# Building a nanobody interface on a DUF3791 domain-containing protein

The target is a DUF3791 domain-containing protein from Bacteroidales, and the binder is a nanobody. Residues are numbered sequentially along each chain as shown.

Target sequence: MEQVGYNNIHLAIMAIEKGAKMMNVPSKNMYMRLKKQGLIHNFLLPYYEELHTQSSDWVARTTVETLKNWEMAQ

Starting nanobody sequence: QVQLQESGGGLVQAGGSLRLSCAASGSISPKWTMTWYRQAPGKQREWVATMIGGIATTYASSVEGRFTLSRDNAKNTVYLQMNSLKPEDTAVYYCNLRDGGVHYWGQGTQVTVSS

Modelled complex:
Amino acid sequence: MEQVGYNNIHLAIMAIEKGAKMMNVPSKNMYMRLKKQGLIHNFLLPYYEELHTQSSDWVARTTVETLKNWEMAQ
Amino acid sequence: QVQLQESGGGLVQAGGSLRLSCAASGSISPKWTMTWYRQAPGKQREWVATMIGGIATTYASSVEGRFTLSRDNAKNTVYLQMNSLKPEDTAVYYCNLRDGGVHYWGQGTQVTVSS
């Protein structure tokens, strides 16, 4: 069972905020798109240990790239 | 329902290379994530590398720069290219697939690096 702590949530918030800036969209729009595609619960929250080894810019860019990829696969 | 098959393990001298494969059979979504873990005798299982969402790769610091993930989309297979192998890389390597919140595990493949 995956556990979600403060660090997991902080990483997700950072990725949403920076990702929204990269895409030039409001943070609420970014959050809703990520949630719809499952990126909150299947990407950002479960993988803190893997993601936090990277810079915040890397994490945000990777989040944006993954979102675009998953939106295209629908 | 999903079955994973690791392959590519073996015995290699320090400084050598191996390529591990983790092939998924069965029905999986395009949003899967595949992770390599390893476990040496008497030690806890340790994370090695993850391909998140089928595209993003990240690595444990002990292997970064030496190990590389890649994928073959048509075959639902992730590869772990292991270069500059060290005796401390000796372990059973397991792949884990996460799809839809469900984890699937392979049986593991032995990697032995002799000095």

Every structure and every binding outcome below is computed, with no laboratory affinity measurement behind it.

## CDR2 and CDR3 at the target surface

What happens if the binder's Thr58, in CDR2, becomes asparagine (T58N)? The variant is predicted to diminish binding, so the starting design remains the template. Thr58 hydrogen-bonds to the backbone of the target's Glu50 and to Thr53 and Gln54, and it also packs against Glu50. Asn58 has no reliable modelled position. Asparagine can hydrogen-bond too, so polarity alone may not be enough here; its different size and shape may suit these partners less well.

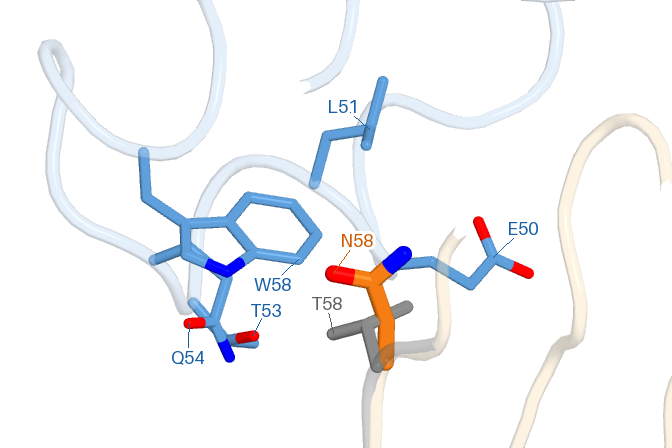
T58N laid onto the earlier design's pose, with the old side chain gray, the new one orange and the target's Glu50, Leu51, Thr53, Gln54 and Trp58 blue. Here and below, any dashes link polar atoms that lie close in one sampled model; the text counts only contacts that most of the models share.

Still in CDR2, how does the double mutation I52T/T57V fare? It too is expected to weaken binding, and the template stays unchanged. Ile52 packs against the target's Phe43, Tyr47 and Leu51, while Thr57 makes only slight contact with the target's Trp58. Neither replacement is placed reliably. Threonine offers less hydrophobic surface than isoleucine, which may matter beside those residues, but the pair cannot be separated.

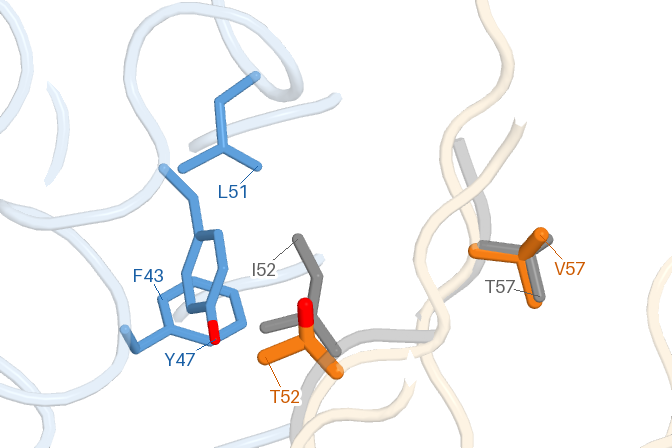
I52T/T57V laid onto the earlier design's pose, near the target's Phe43, Tyr47 and Leu51.

Turning to CDR3, can the binder take R98E together with G101I? This variant is predicted to diminish binding by a large margin, and it is dropped. In the template, Arg98 forms a salt bridge with the target's Glu2, hydrogen-bonds to Asn42 and to the backbone of His41, and packs against Glu2 and Pro46. Gly101 lies at the edge of Asn42. Although the new side chains have no dependable positions, a glutamate facing Glu2 would likely replace attraction with repulsion. How much G101I contributes is unknown.

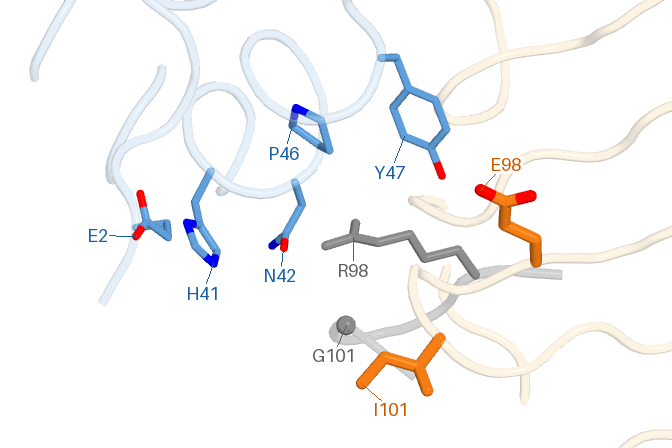
R98E/G101I near the target's Glu2, His41, Asn42, Pro46 and Tyr47.

## CDR1 alongside CDR2

What if CDR1 and CDR2 change together, through K31G/I52Y? Binding is predicted to drop, so neither mutation is kept. Lys31 hydrogen-bonds to the target's Gln37, through both its side chain and its backbone, and packs on Trp70. Glycine has no side chain with which to do any of this. Tyr52 is bulkier than the isoleucine that packs on Phe43, Tyr47 and Leu51, and may fit less easily. Both new residues are poorly defined in the model, and their effects remain mixed.

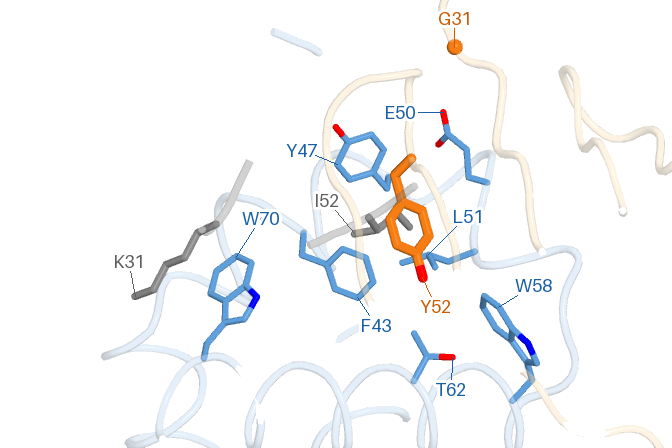
K31G/I52Y near the target's Phe43, Tyr47, Glu50, Leu51, Trp58, Thr62 and Trp70.

Would a gentler hydrophobic exchange work, with I52L and A56V both in CDR2? The predictions again point to weaker binding, and the template stands. Leucine is as greasy as isoleucine but branches differently, so shape may count at position 52 as well as hydrophobicity. Ala56 sits at the margin of the target's Trp58 and Thr62, where valine is larger. With neither new side chain clearly placed, the loss cannot be assigned to one of them.

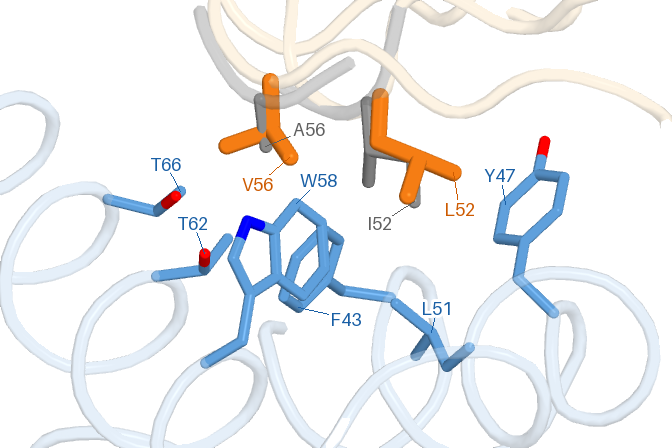
I52L/A56V near the target's Phe43, Tyr47, Leu51, Trp58, Thr62 and Thr66.

What does T33I do in CDR1? It is predicted to boost binding strongly, and it becomes part of the new template. Thr33 packs on the target's Tyr47 alone; Ile33 packs on both Phe43 and Tyr47. The larger, fully hydrophobic side chain probably suits this aromatic pair better. Elsewhere, the binder's Pro30, Trp47 and Ala56 gain packing on the target's Ala73, Glu49 and Trp58. There are costs as well: Ile52 gives up Tyr47 and Leu51, and Lys31 loses its hydrogen bond to the backbone of Gln37.

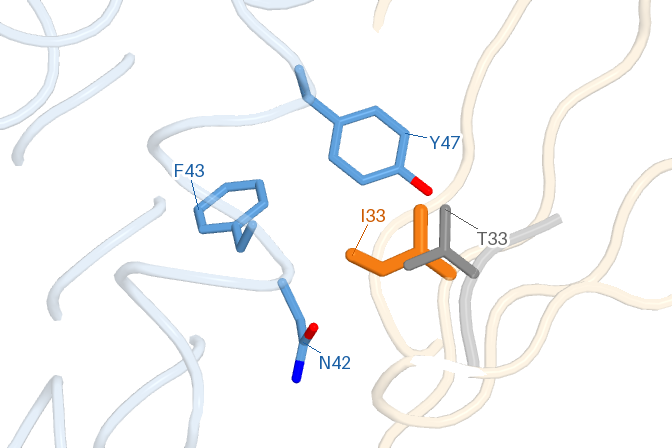
T33I near the target's Asn42, Phe43 and Tyr47.

## Across CDR2 and CDR3

With Ile33 in place, what follows from A56D in CDR2 and R98F in CDR3? Binding is expected to fall sharply, and the template is retained. Ala56 now packs on the target's Trp58 and Thr62, while Arg98 hydrogen-bonds to Asn42 and packs on Asn42, Pro46 and Tyr47. Neither new residue has a trustworthy position. Phenylalanine could still pack, but its side chain has neither arginine's positive charge nor its hydrogen-bonding groups, which may explain part of the loss. The share due to Asp56 is unclear.

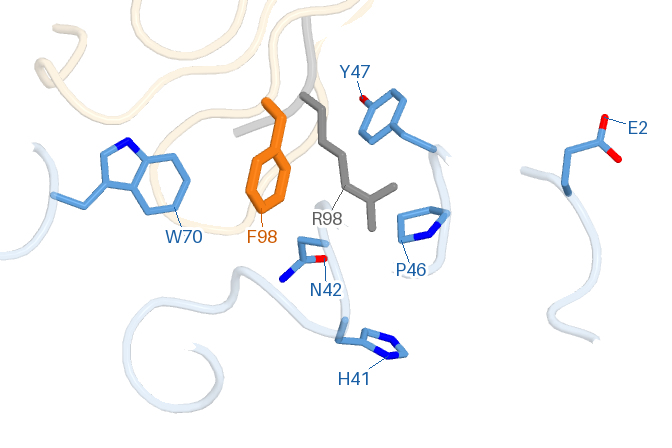
R98F, from the A56D/R98F variant, near the target's Glu2, His41, Asn42, Pro46, Tyr47 and Trp70.

Can two residues at the edge of the interface change, through T57P in CDR2 and G100S in CDR3? The pair is predicted to diminish binding greatly, so it is not carried forward. Before and after, position 57 only grazes the target's Trp58 and position 100 only grazes Asn42. The differences lie nearby: Trp47 loses Glu49, Ile55 loses Asn69 and Thr58 loses its hydrogen bond to Thr53, while Ile52 regains Leu51. These shifts do not fully explain so large a drop. Proline's restricted backbone is one possible factor.

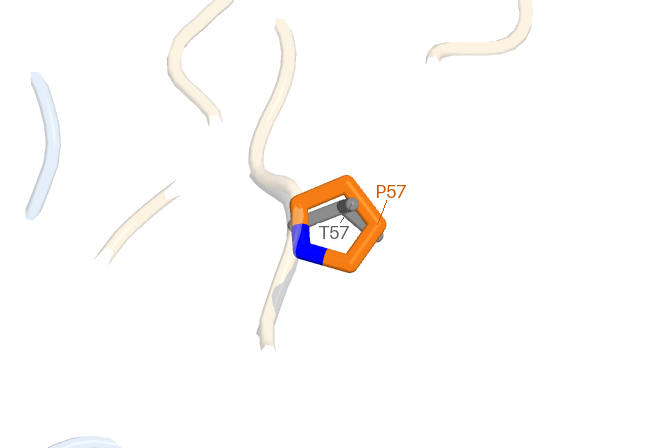
T57P, from the T57P/G100S variant, with no target residue close enough to be drawn.

How about I55S and T58F, both in CDR2? This variant is predicted to boost binding, and both mutations join the template. Ile55 packs on the target's Glu65, Thr66 and Asn69; Ser55 instead hydrogen-bonds to Thr66 and packs on it. Thr58 gives up its hydrogen bonds to Thr53 and the Glu50 backbone, and Phe58 packs across Glu50, Leu51, Gln54 and Trp58. That broad aromatic side chain probably suits Leu51 and Trp58. The binder also gains a hydrogen bond from Tyr37 to Glu50, and backbone hydrogen bonds from Gly53 to Trp70 and from Gly54 to Asn69. The two mutations arrive together, so neither can claim the gain.

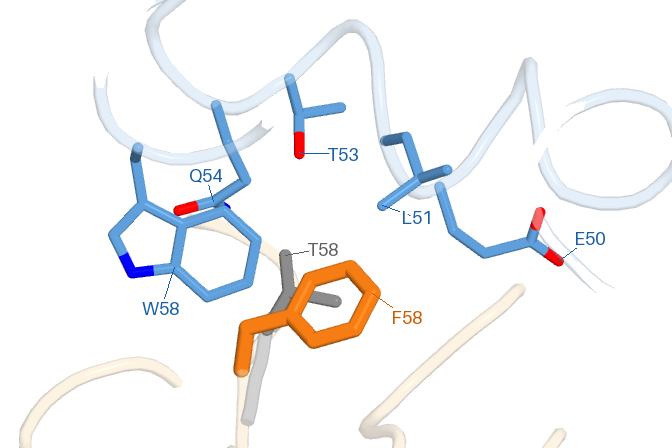
T58F, from the I55S/T58F variant, near the target's Glu50, Leu51, Thr53, Gln54 and Trp58.

What if position 58 returns to threonine while CDR3 takes a tryptophan, as F58T/R98W? A large loss of binding is predicted, and the template keeps Phe58 and Arg98. Thr58 offers far less packing surface than phenylalanine. Trp98 cannot carry the positive charge with which Arg98 now makes a salt bridge to the target's Glu2, alongside its hydrogen bonds to Asn42. Both new side chains lack a well-defined modelled position, and their contributions cannot be told apart.

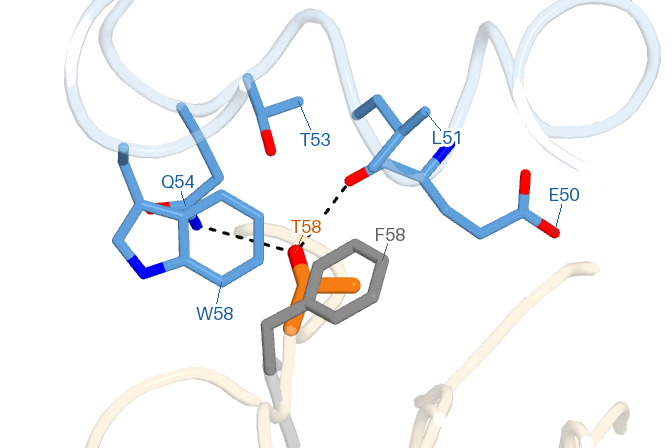
F58T, from the F58T/R98W variant, near the target's Glu50, Leu51, Thr53, Gln54 and Trp58.

Does CDR2 accept I52S/G54V? Binding is predicted to suffer badly, so the template does not change. Ser52 still packs on the target's Phe43, and even adds packing and a hydrogen bond to Thr66 and a backbone hydrogen bond to Trp70. Yet Gly54 loses its backbone hydrogen bond to Asn69 on becoming valine, Gly53 loses its own to Trp70, and Ser55 loses Thr66. New contacts evidently do not make up for the disruption, perhaps because serine is a poor hydrophobic substitute for isoleucine.

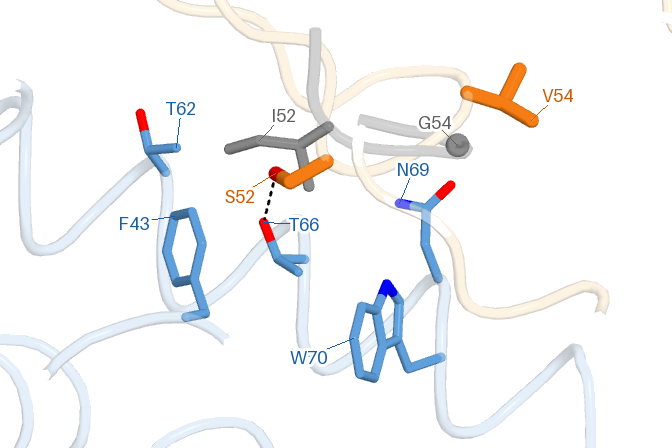
I52S/G54V near the target's Phe43, Thr62, Thr66, Asn69 and Trp70.

## CDR1, CDR3 and the edge of CDR2

What does a negative charge do in CDR1, with T35D? It is predicted to diminish binding by a wide margin, and Thr35 stays. Thr35 is only marginally in contact with the target's Tyr47, whereas Asp35 packs on it and hydrogen-bonds to it. Meanwhile the binder's Arg98 swaps its salt bridge to Glu2 and its hydrogen bond to the Asn42 side chain for a hydrogen bond to Tyr47. Losing that charge pairing probably outweighs the local gain.

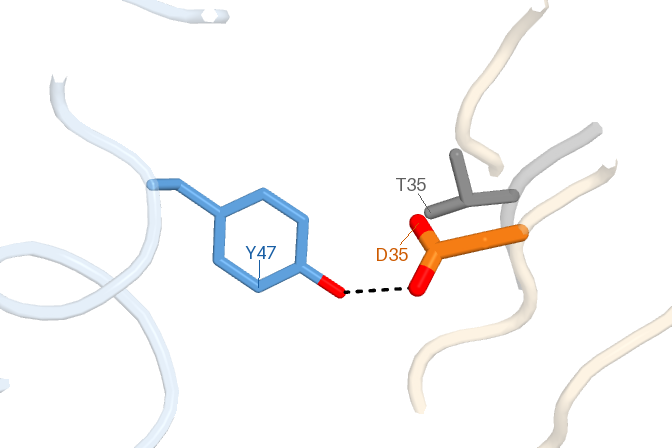
T35D near the target's Tyr47.

Can one basic residue stand in for another in CDR3, as R98K? Predicted binding is essentially unchanged, and the template keeps arginine. Lys98 packs on the target's Asn42 and Tyr47, but the salt bridge to Glu2 and the hydrogen bonds to Asn42 are gone, as is Lys31's hydrogen bond to Gln37. These contacts alone would suggest a penalty. The retained positive charge may be what keeps the variant level.

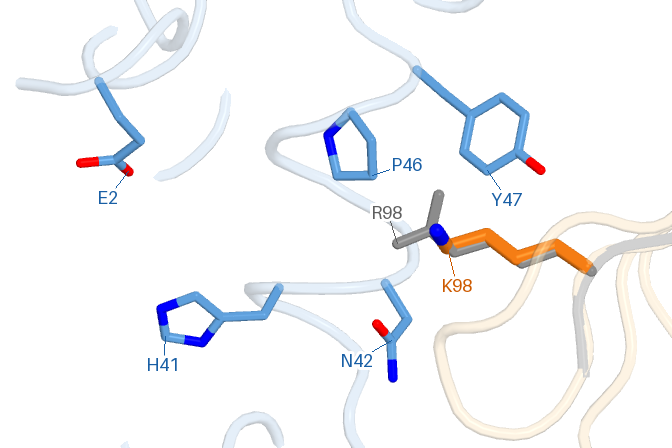
R98K near the target's Glu2, His41, Asn42, Pro46 and Tyr47.

What about P30I in CDR1 with G54T in CDR2? The combination is expected to reduce binding, and the template holds. Ile30 packs on the target's Ala73 just as Pro30 does. Thr54, however, loses Gly54's backbone hydrogen bond to Asn69, and Gly53 loses its own to Trp70, though Ser55 gains one to Asn69. A side chain at position 54 may disturb this stretch of backbone, but no variant tests it alone.

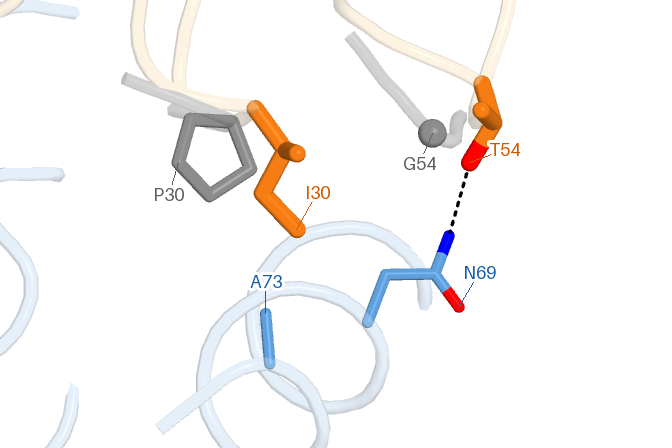
P30I/G54T near the target's Asn69 and Ala73.

And if position 30 alone changes, to phenylalanine (P30F)? The prediction barely moves, and proline is kept. Phe30 packs on the target's Trp70 and Gln74 as well as Ala73, so it clearly touches more. The extra contact earns no predicted benefit, perhaps because it lies at the edge of the interface.

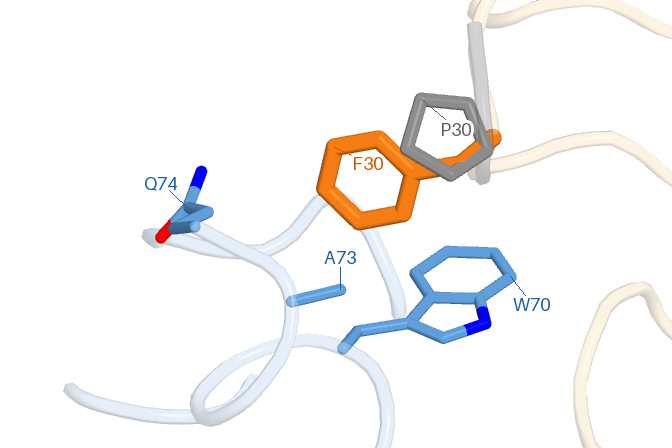
P30F near the target's Trp70, Ala73 and Gln74.

Is S55T, which adds one methyl group in CDR2, tolerated? Binding is predicted to weaken, so Ser55 remains. The serine's hydrogen bond to the target's Thr66 and its packing there disappear, leaving Thr55 only grazing Asn69. Gly53 also loses its backbone hydrogen bond to Trp70. The added bulk is the likely cause, since the hydroxyl group is still present.

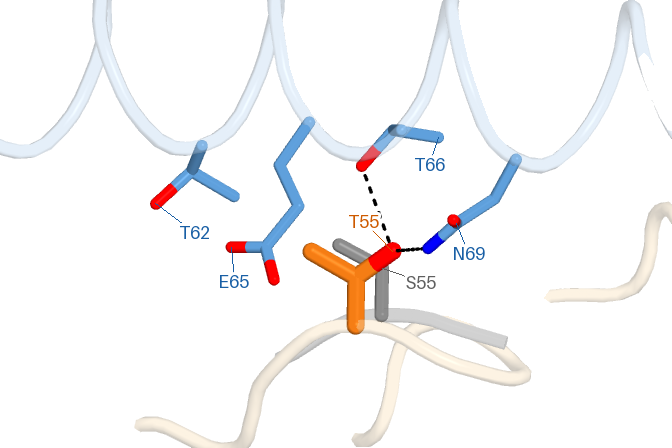
S55T near the target's Thr62, Glu65, Thr66 and Asn69.

How does F58L/R98Y, spanning CDR2 and CDR3, compare? It is predicted to diminish binding heavily, and neither mutation is adopted. Leu58 still packs on the target's Glu50, Leu51, Gln54 and Trp58, but without an aromatic ring. Tyr98 keeps a hydrogen bond to Asn42 yet loses the salt bridge to Glu2, probably the more serious change. Tyr37 also loses its hydrogen bond to Glu50. The individual effects stay unresolved.

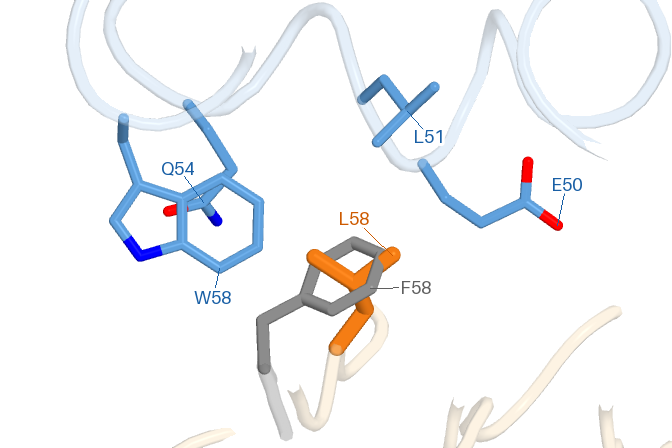
F58L, from the F58L/R98Y variant, near the target's Glu50, Leu51, Gln54 and Trp58.

Can CDR1 do without its lysine, as in K31V? A large drop in binding is predicted, and Lys31 stays. It hydrogen-bonds to the target's Gln37 and packs on Trp70; Val31 has no reliable position. Valine is shorter, uncharged and unable to hydrogen-bond through its side chain. The lost hydrogen bond may not be the whole story, because R98K loses it too without a predicted penalty.

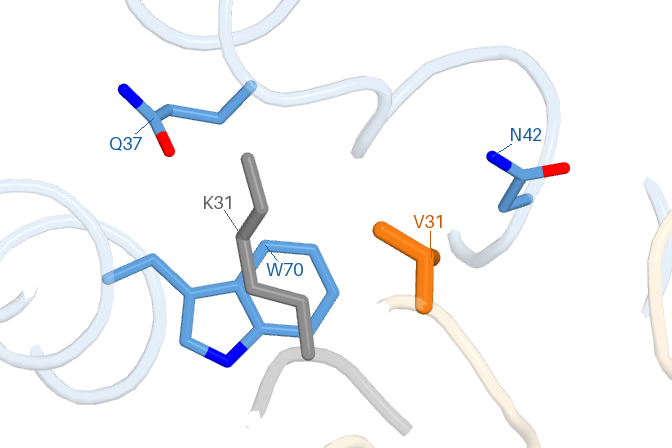
K31V near the target's Gln37, Asn42 and Trp70.

The best design overall therefore carries T33I, I55S and T58F, and is predicted to bind far more strongly than the starting nanobody.

Final nanobody sequence: QVQLQESGGGLVQAGGSLRLSCAASGSISPKWIMTWYRQAPGKQREWVATMIGGSATFYASSVEGRFTLSRDNAKNTVYLQMNSLKPEDTAVYYCNLRDGGVHYWGQGTQVTVSS

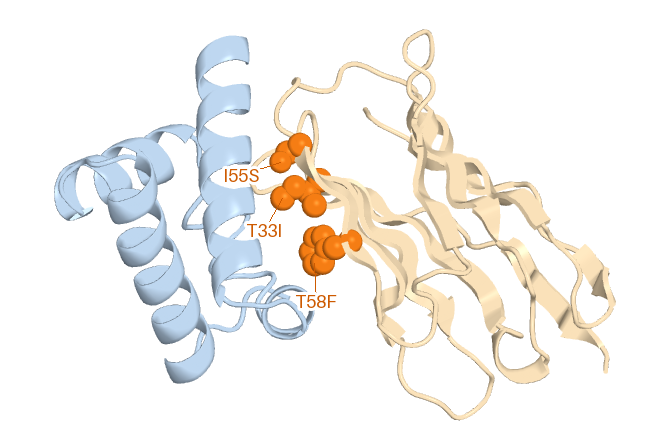
The whole final complex, with the target pale blue, the binder pale orange and the side chains that differ from the start shown as orange spheres.

## What this target wants from a binder

The predictions favor a hydrophobic center flanked by well-placed polar and charged groups. At position 33, isoleucine is the clearest single gain, resting against the target's Phe43 and Tyr47. Position 52 seems to want isoleucine itself: threonine, tyrosine, leucine and serine all come out worse, though always alongside a second mutation.

Phenylalanine at position 58 and serine at position 55 work well as a pair, one packing around Leu51 and Trp58, the other hydrogen-bonding to Thr66. Serine also beats threonine at 55 when tested alone. Glycine at 54 looks worth keeping for its backbone hydrogen bond to Asn69, although both replacements came with other changes.

At position 98, near Glu2 and Asn42, the predictions favor a positive charge. Lysine matches arginine, while glutamate, phenylalanine, tryptophan and tyrosine all appear in much weaker variants, each with a partner mutation. Lysine at position 31 also matters, beside Gln37 and Trp70.

Position 30 is more forgiving, accepting proline or phenylalanine equally. What to avoid is a negative charge at 35 or 98, and probably at 56, along with extra bulk at 55. A longer list of contacts is no guarantee either: T35D and I52S/G54V both make new ones and are still predicted to bind far less well.